User: What is the target?

Expert: A bacterial protein containing a threonyl-tRNA synthetase editing domain. The site is an exposed strand edge and the partly hydrophobic surface beside it.

User: The binder is an 88-residue minibinder.

Target: MKLLTFYCDRFAYRTEAPSLEGVAPVALDEAVEGAVVAWFHLEAGDAERLGKVTTGAIKHLKWLARKWGTRRIVLHSFAHLAETTAPPEAALAFLERAESRLVKAGYEVHRTAFGHTHRLEMAVPGPSLAKVFKSL

Starting binder: GIVKKLVKELYKLIGRIFEKSEKNGGPLYSDEEDYKELAELVKKLAEEAKKSGEMTFEVKNLLALGEILLPVNANPDEAHTIKARTSQ

Modelled complex:
Amino acid sequence: MKLLTFYCDRFAYRTEAPSLEGVAPVALDEAVEGAVVAWFHLEAGDAERLGKVTTGAIKHLKWLARKWGTRRIVLHSFAHLAETTAPPEAALAFLERAESRLVKAGYEVHRTAFGHTHRLEMAVPGPSLAKVFKSL
Amino acid sequence: GIVKKLVKELYKLIGRIFEKSEKNGGPLYSDEEDYKELAELVKKLAEEAKKSGEMTFEVKNLLALGEILLPVNANPDEAHTIKARTSQ
């Protein structure tokens, strides 16, 4: 699993169109301030170890959220961080598990529309911890 | 074809940048040579994909990722406003 995480003073996202066949259109036009924004990609083989990668991702995101003094997390599926990609069902299962566990741990969780093209805007501050890569 | 080759080269380079970032403790990191190579590959991929009519979903998202990584690594201590179109 690949995780590219930004801290954003502001993260704005707007849906443009569905990008996966059979996905019902969802309309979002939202902005979140002071958030850890996770661009995540499940790779081939990650579906068979979903518990391990979900736990690792949550630990990493909680660590960054503490470093930035925020409880806001945005989950954004972006399956272009590596050459292989797990089936979409695994990415959805990760999303649901990660959101549920983070909310239970007291985080305010947002997610972009899975299976959609978005127009994004990110205001990323200068400190190096605002731009972090993790492989799980 | 040339577009498929460039896509593979770009994934390999992105993988190398990410590996160096992890070795540096997680924050995005690459050396100047990786940065020059990234700029060249992004430019080449955009040109060849446009020329051959192969501006596919995968190509568009890789170009978007390259455009995000280039400014962040060039000026790592500066604030950035990033505008992108991304797809799942």

How do they meet?

Expert: The binder's terminal strand pairs with target His118 through Val124, while two helices and a loop cover the neighboring surface. Every structure and binding effect here is computed, not measured. Each variant is compared with the reference, the best design so far.

User: Ser52, in the binder's second helix, has no steady target contact. Does S52I weaken binding?

Expert: No, predicted binding is about unchanged, so the swap is dropped. Isoleucine makes no steady contact either.

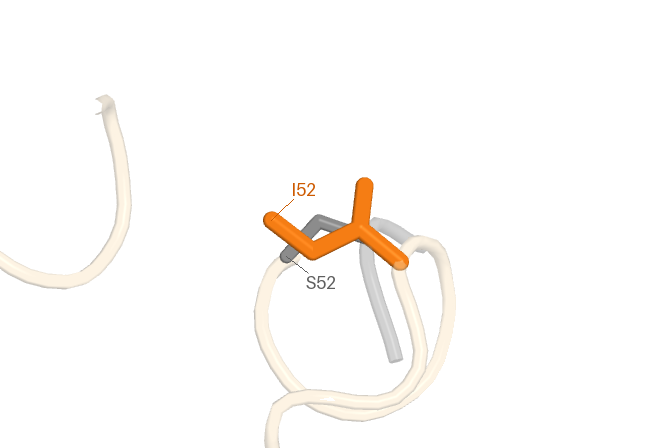
S52I, with no target residue near enough to draw; close-ups show old side chains gray, new ones orange and target residues blue. These views use one predicted model apiece and draw its polar contacts as dashes; the discussion ignores those that don't recur across predictions.

User: Phe57, in the third helix, rests against target Ser19 and His80. Does F57D damage the interface?

Expert: No, it likely benefits binding and becomes the reference. Aspartate makes no steady contact, but binder Asn61 gains a hydrogen bond to target His80. Removing the bulky ring may let this polar patch settle.

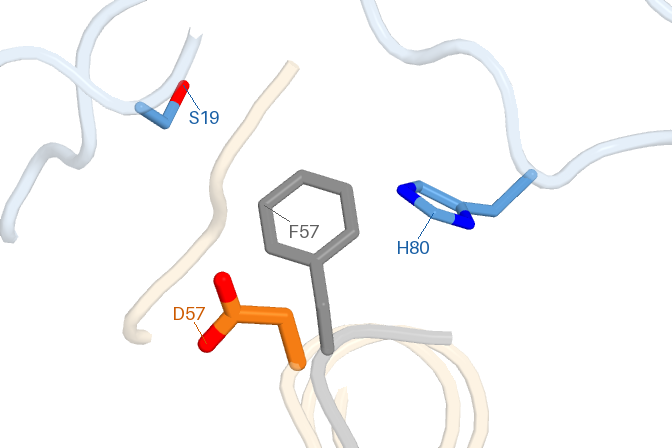
F57D with target Ser19 and His80.

User: On the binder's strand, Thr86 packs against target Trp39, Phe78 and Leu120 and hydrogen-bonds to His76. Would T86Q bind less well?

Expert: Yes, less well in the prediction, so threonine stays. Glutamine keeps the packing but loses the His76 bond, and binder Gln88 loses its hold on target Ser77, Phe114 and Gly115. A long polar side chain probably suits this hydrophobic pocket poorly.

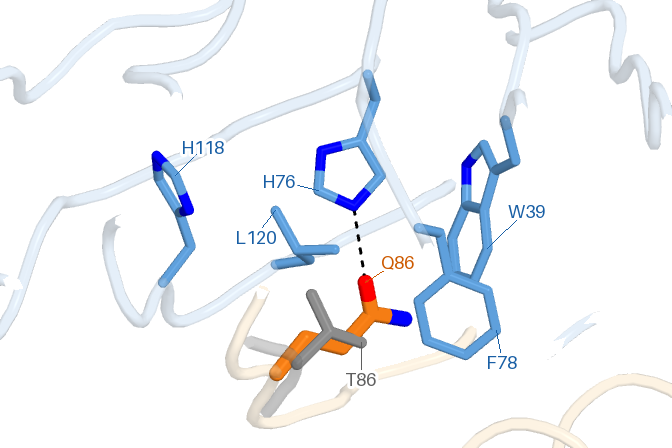
T86Q with target Trp39, His76, Phe78 and Leu120.

User: Take T86V at that pocket, plus D31P at a loop position without steady contact. Is affinity enhanced?

Expert: Yes, predicted affinity is enhanced, and both carry forward. Valine keeps the packing without the His76 bond, while Pro31 stays off the target. Replacing a hydroxyl with a methyl plausibly suits the pocket, though neither swap is isolated.

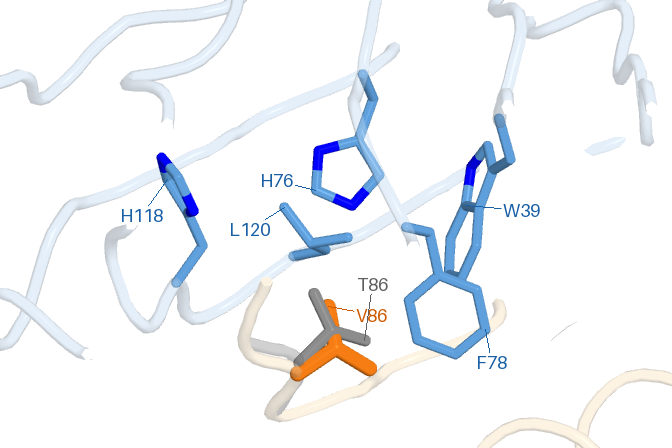
T86V with target Trp39, His76, Phe78 and Leu120.

User: Glu9, in the first helix, lacks steady target contact. What's the verdict on E9A?

Expert: Indifferent: no real predicted change, and the reference stands. Alanine also sits outside the interface.

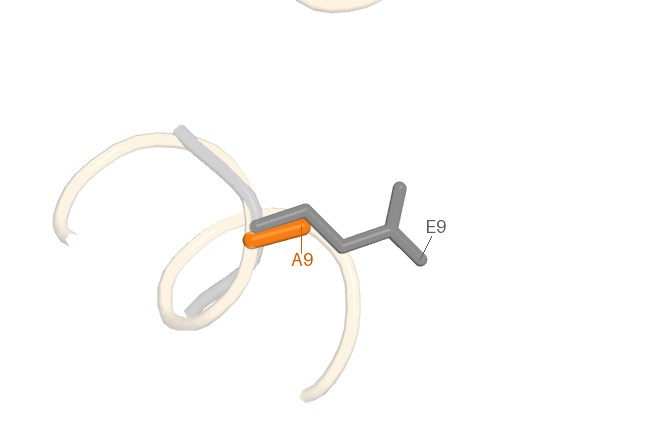
E9A, with no target residue in drawing range.

User: Arg85 forms a salt bridge with target Glu16, touches Thr117 and lies near the like-charged Arg119. Does R85K reduce affinity?

Expert: No, modelled affinity is about level, and arginine stays. Lysine has the same charge and the same partners, which probably explains the tie.

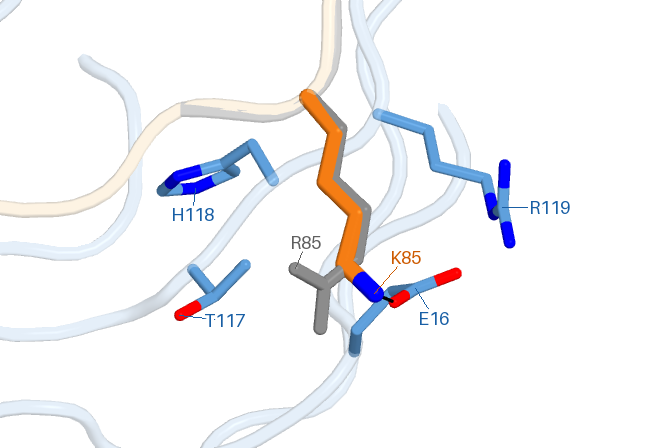
R85K with target Glu16, Thr117 and Arg119.

User: Glu22 lies against target Phe133 through Ser135, hydrogen-bonding to the Ser135 backbone. Ile68 packs against target Phe6 and Trp39, and Glu78 grazes Pro125 and Gly126. Do E22F, I68V and E78D together weaken binding?

Expert: Yes, predicted binding is weaker, and all are discarded. Phe22 loses its hold on the target. Val68 keeps its packing partners, and Val68 and Asp78 use their backbones to bond to target Lys131 and Gly126, respectively. Losing Glu22's contacts is a plausible cause, but the swaps aren't separated.

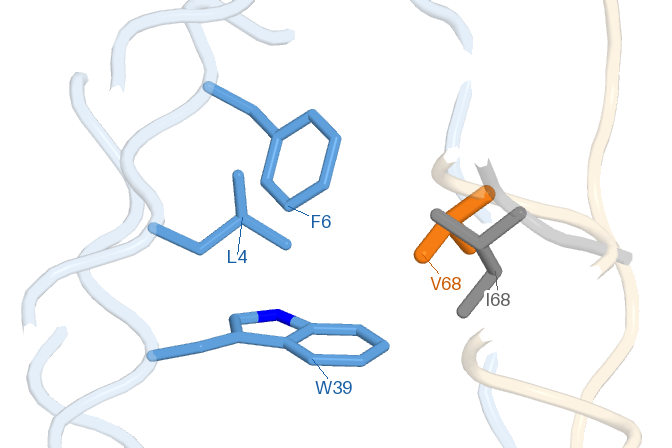
I68V with target Leu4, Phe6 and Trp39.

User: Lys23 and Pro71 have no steady target contact, while Ala79, just before the binder's strand, leans on target Pro125. Do K23E, P71L and A79G harm the interface?

Expert: No, binding likely benefits, and this becomes the reference. Glu23 and Leu71 stay off the target, and Gly79 only skims it, but binder Tyr11 and Glu58 now pack against target His80. The binder may seat itself better, though no single swap can take credit.

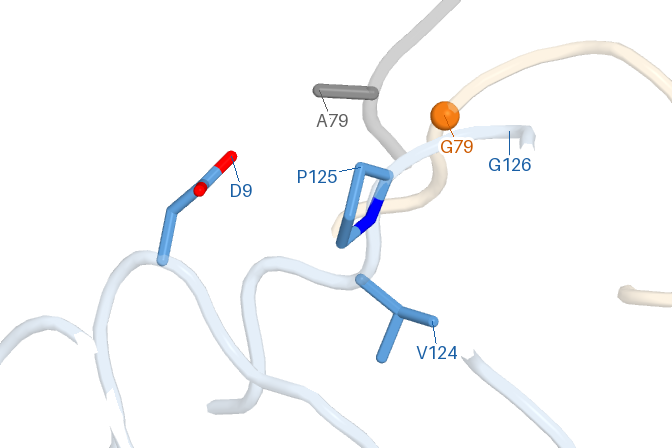
A79G with target Val124, Pro125 and Gly126.

User: Leu62 brushes target His80, and Lys83 forms a salt bridge with target Glu121. Would L62M with K83M bind less well?

Expert: No, about as well by prediction, so neither is kept. Met62 packs against target His80, while Met83 gives up the salt bridge. Either that bridge matters little or the effects cancel.

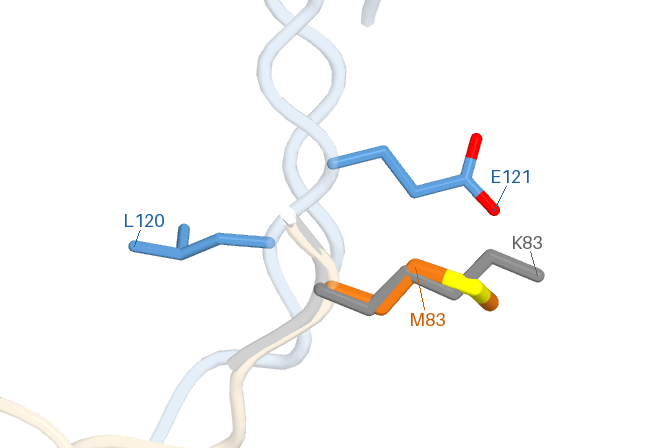
K83M with target Leu120 and Glu121.

User: Glu58 rests on target His80. Does E58F enhance affinity?

Expert: No, predicted affinity is comparable, and glutamate stays. Phenylalanine packs against the same histidine, suggesting this contact needs no charge.

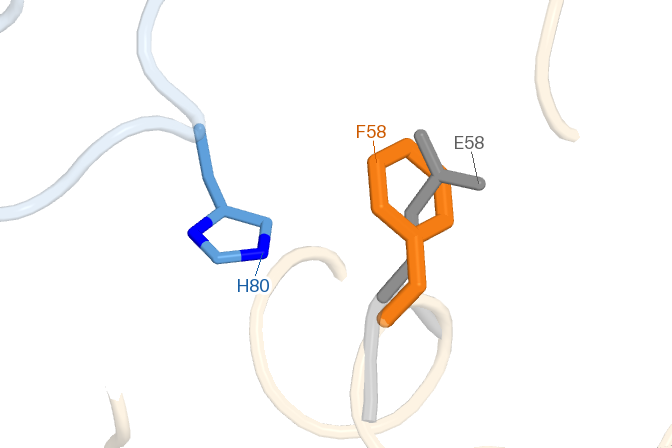
E58F with target His80.

User: Lys43 has no steady target contact, and Ala84 pairs its backbone with target Leu120. What's the verdict on K43R with A84V?

Expert: Indifferent: no real computed change, so both are dropped. Arg43 stays off the target. Val84 keeps the pairing and adds packing against Leu120, without evident benefit.

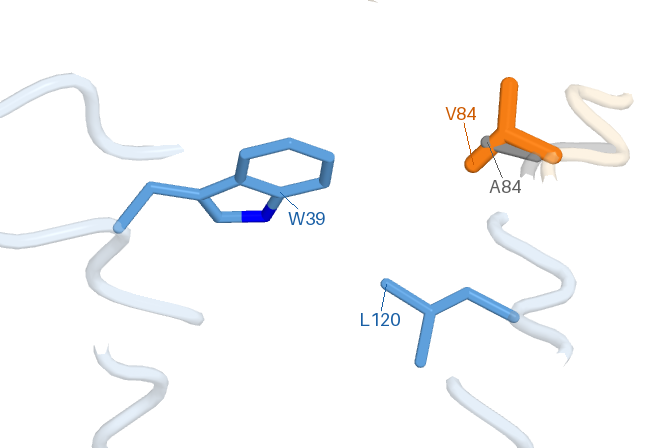
A84V with target Trp39 and Leu120.

User: Glu58 and Asn61 touch target His80, Asn61 through a hydrogen bond. Terminal Gln88 hydrogen-bonds to target Ser19, Ser77 and His80 and packs against Phe114 and Gly115. Do E58N, N61K and Q88R reduce affinity?

Expert: Yes, predicted affinity falls, and the reference stands. Asn58 gains a bond to target His80 as Lys61 loses it. Arg88 abandons glutamine's network for target Ala17, and binder Val86 loses contact with target Trp39. Arginine may be too large for that niche, though the other swaps could contribute.

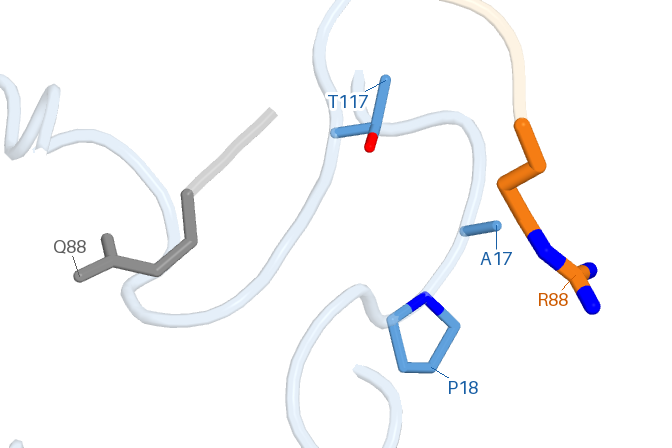
Q88R with target Ala17, Pro18 and Thr117, the old binder overlaid on the new pose.

User: The binder's own His80 pairs its backbone with target Val124. Does H80F weaken binding?

Expert: No, modelled binding is about unchanged, and histidine stays. Phenylalanine keeps the pairing and adds packing against target Val124 and Lys131, so the backbone probably does the main work.

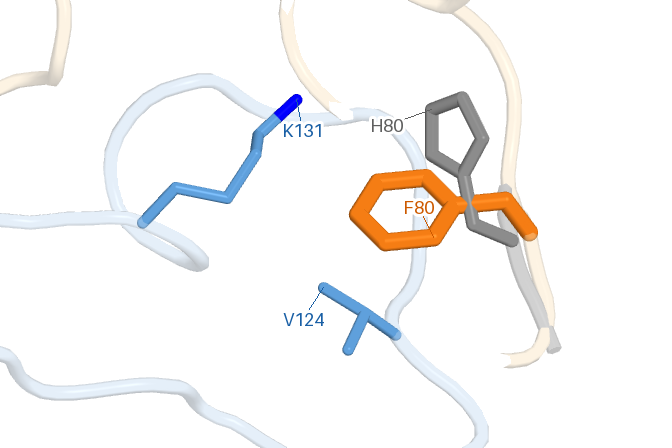
Binder H80F with target Val124 and Lys131.

User: Gly26 pairs its backbone with target Phe133, Pro27 touches target Ser128, and Ser87 rests on target Thr117. Do G26L, P27L and S87L damage the interface?

Expert: Yes, binding likely suffers, so none is kept. The leucines retain those contacts, and Leu27 also reaches target Leu129, but binder Gln88 loses its bonds to target Ser77 and His80. Bulk at 87 may disturb its neighbor, or the loop may miss its glycine and proline.

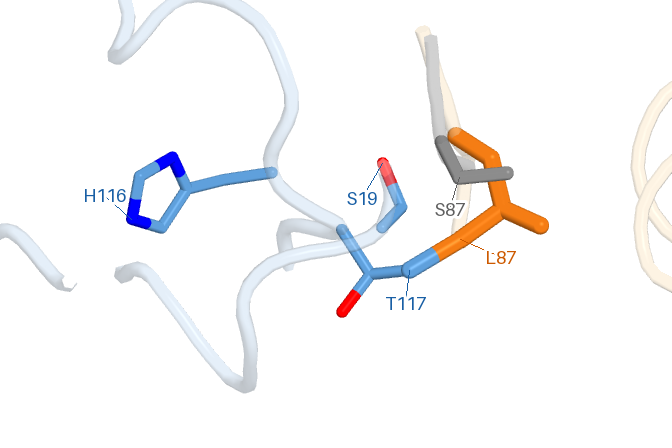
S87L, from the combined variant, with target Ser19, His116 and Thr117.

User: Would S87L alone, replacing that serine against target Thr117, bind less well?

Expert: Yes, it is predicted to bind less well, so serine stays. Leucine moves from Thr117 to target Ser19, and binder Gln88 loses its backbone bond to target His80. E58F loses that bond harmlessly, so it can't be the whole explanation; leucine may simply be too bulky.

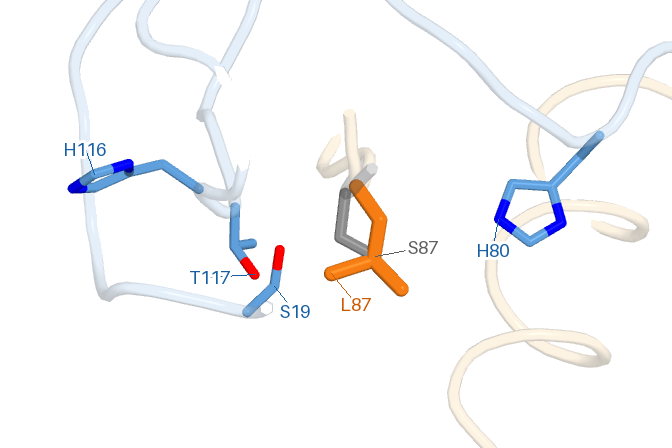
S87L alone with target Ser19, His80, His116 and Thr117.

User: Glu22 holds target Phe133 and Ser135, Lys83 bridges to target Glu121, and Ser87 meets target Thr117. Do E22R, K83L and S87N enhance affinity?

Expert: No, predicted affinity is diminished, and all are dropped. Arg22 loses steady contact, Leu83 packs without a salt bridge, and Asn87 touches target Ser19 as well as Thr117. Binder Gln88 loosens again. This fits a preference for Glu22 and a small residue at 87, without separating them.

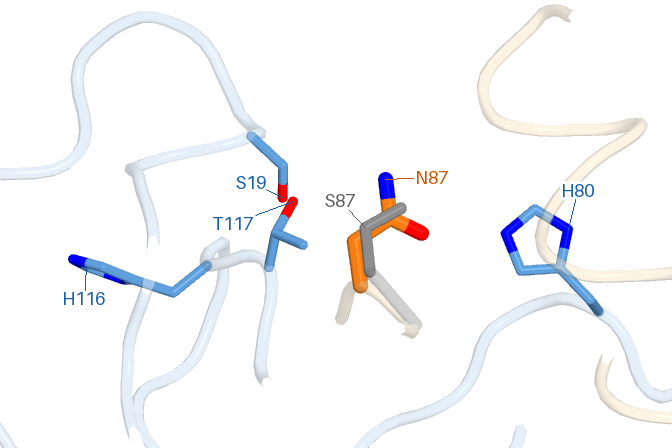
S87N with target Ser19, His80, His116 and Thr117.

User: Ile82 packs against target Met122 and pairs with its backbone. What's the verdict on I82A?

Expert: Indifferent: no real predicted change, so isoleucine stays. Alanine preserves both interactions, suggesting the extra bulk contributes little.

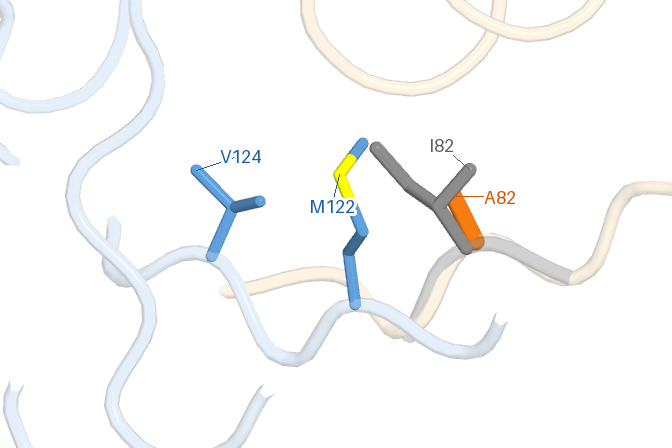
I82A with target Met122 and Val124.

User: Val86 nestles among target Trp39, Phe78 and Leu120. Does V86N reduce affinity?

Expert: Yes, computed affinity drops, and valine stays. Asparagine restores the hydrogen bond to target His76 but loses the Trp39 packing. That bond apparently cannot pay for putting an amide in a hydrophobic pocket.

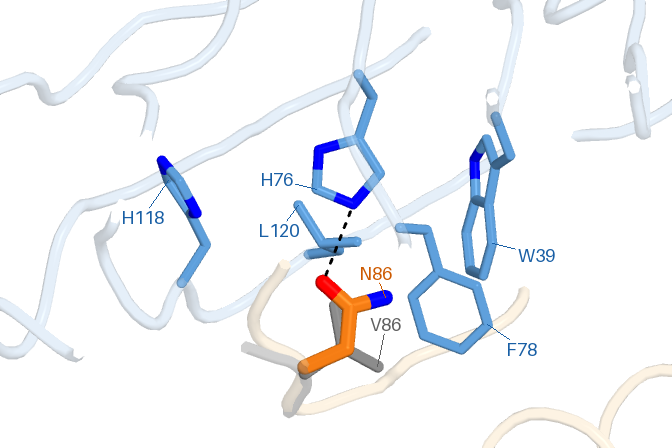
V86N with target Trp39, His76, Phe78 and Leu120.

User: Consider V86L in that pocket with K8R, where lysine grazes target Glu83. Is binding weaker?

Expert: No, predicted binding is about unchanged, and the reference stands. Arg8 has no steady contact, and Leu86 keeps valine's packing partners. Since leucine resembles asparagine in size, polarity looks like asparagine's problem.

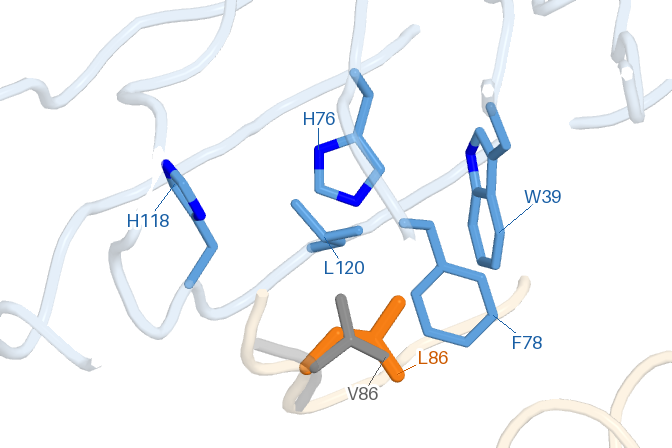
V86L with target Trp39, His76, Phe78 and Leu120.

User: Which design is best overall?

Expert: The one carrying K23E, D31P, F57D, P71L, A79G and T86V. It is predicted to bind far better than the start, with a confidently modelled interface.

Final binder: GIVKKLVKELYKLIGRIFEKSEENGGPLYSPEEDYKELAELVKKLAEEAKKSGEMTDEVKNLLALGEILLLVNANPDEGHTIKARVSQ

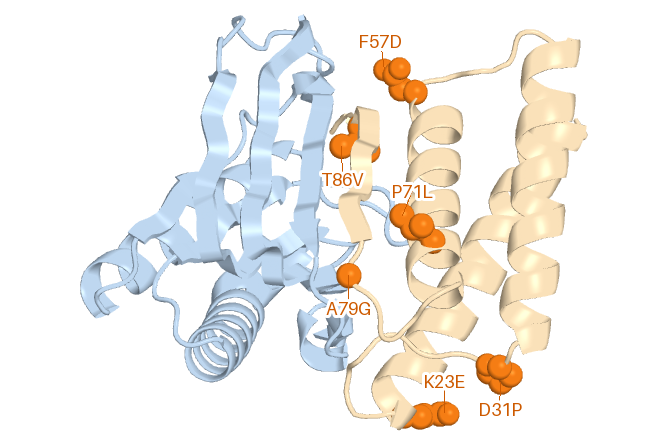
The final complex, with the target pale blue, the binder pale orange and changed side chains as orange spheres.

User: What does this target want from a binder?

Expert: The predictions favor a strand pairing with target His118 through Val124, with latitude in the side chains at binder positions 80, 82 and 84. They favor valine or leucine at 86, small serine at 87, and lysine or arginine at 85, facing target Glu16. Gln88 and Glu22 look worth keeping, although they are only replaced alongside other swaps.

Near target His80, the models prefer aspartate to phenylalanine at binder position 57, with Asn61 supplying a hydrogen bond. Binder Phe18, Leu28, Leu65 and Ile68 cover the hydrophobic surface, though their individual importance is untested. The predictions argue against amides at 86 and bulk at 87, and extra contacts alone bring no reliable gain.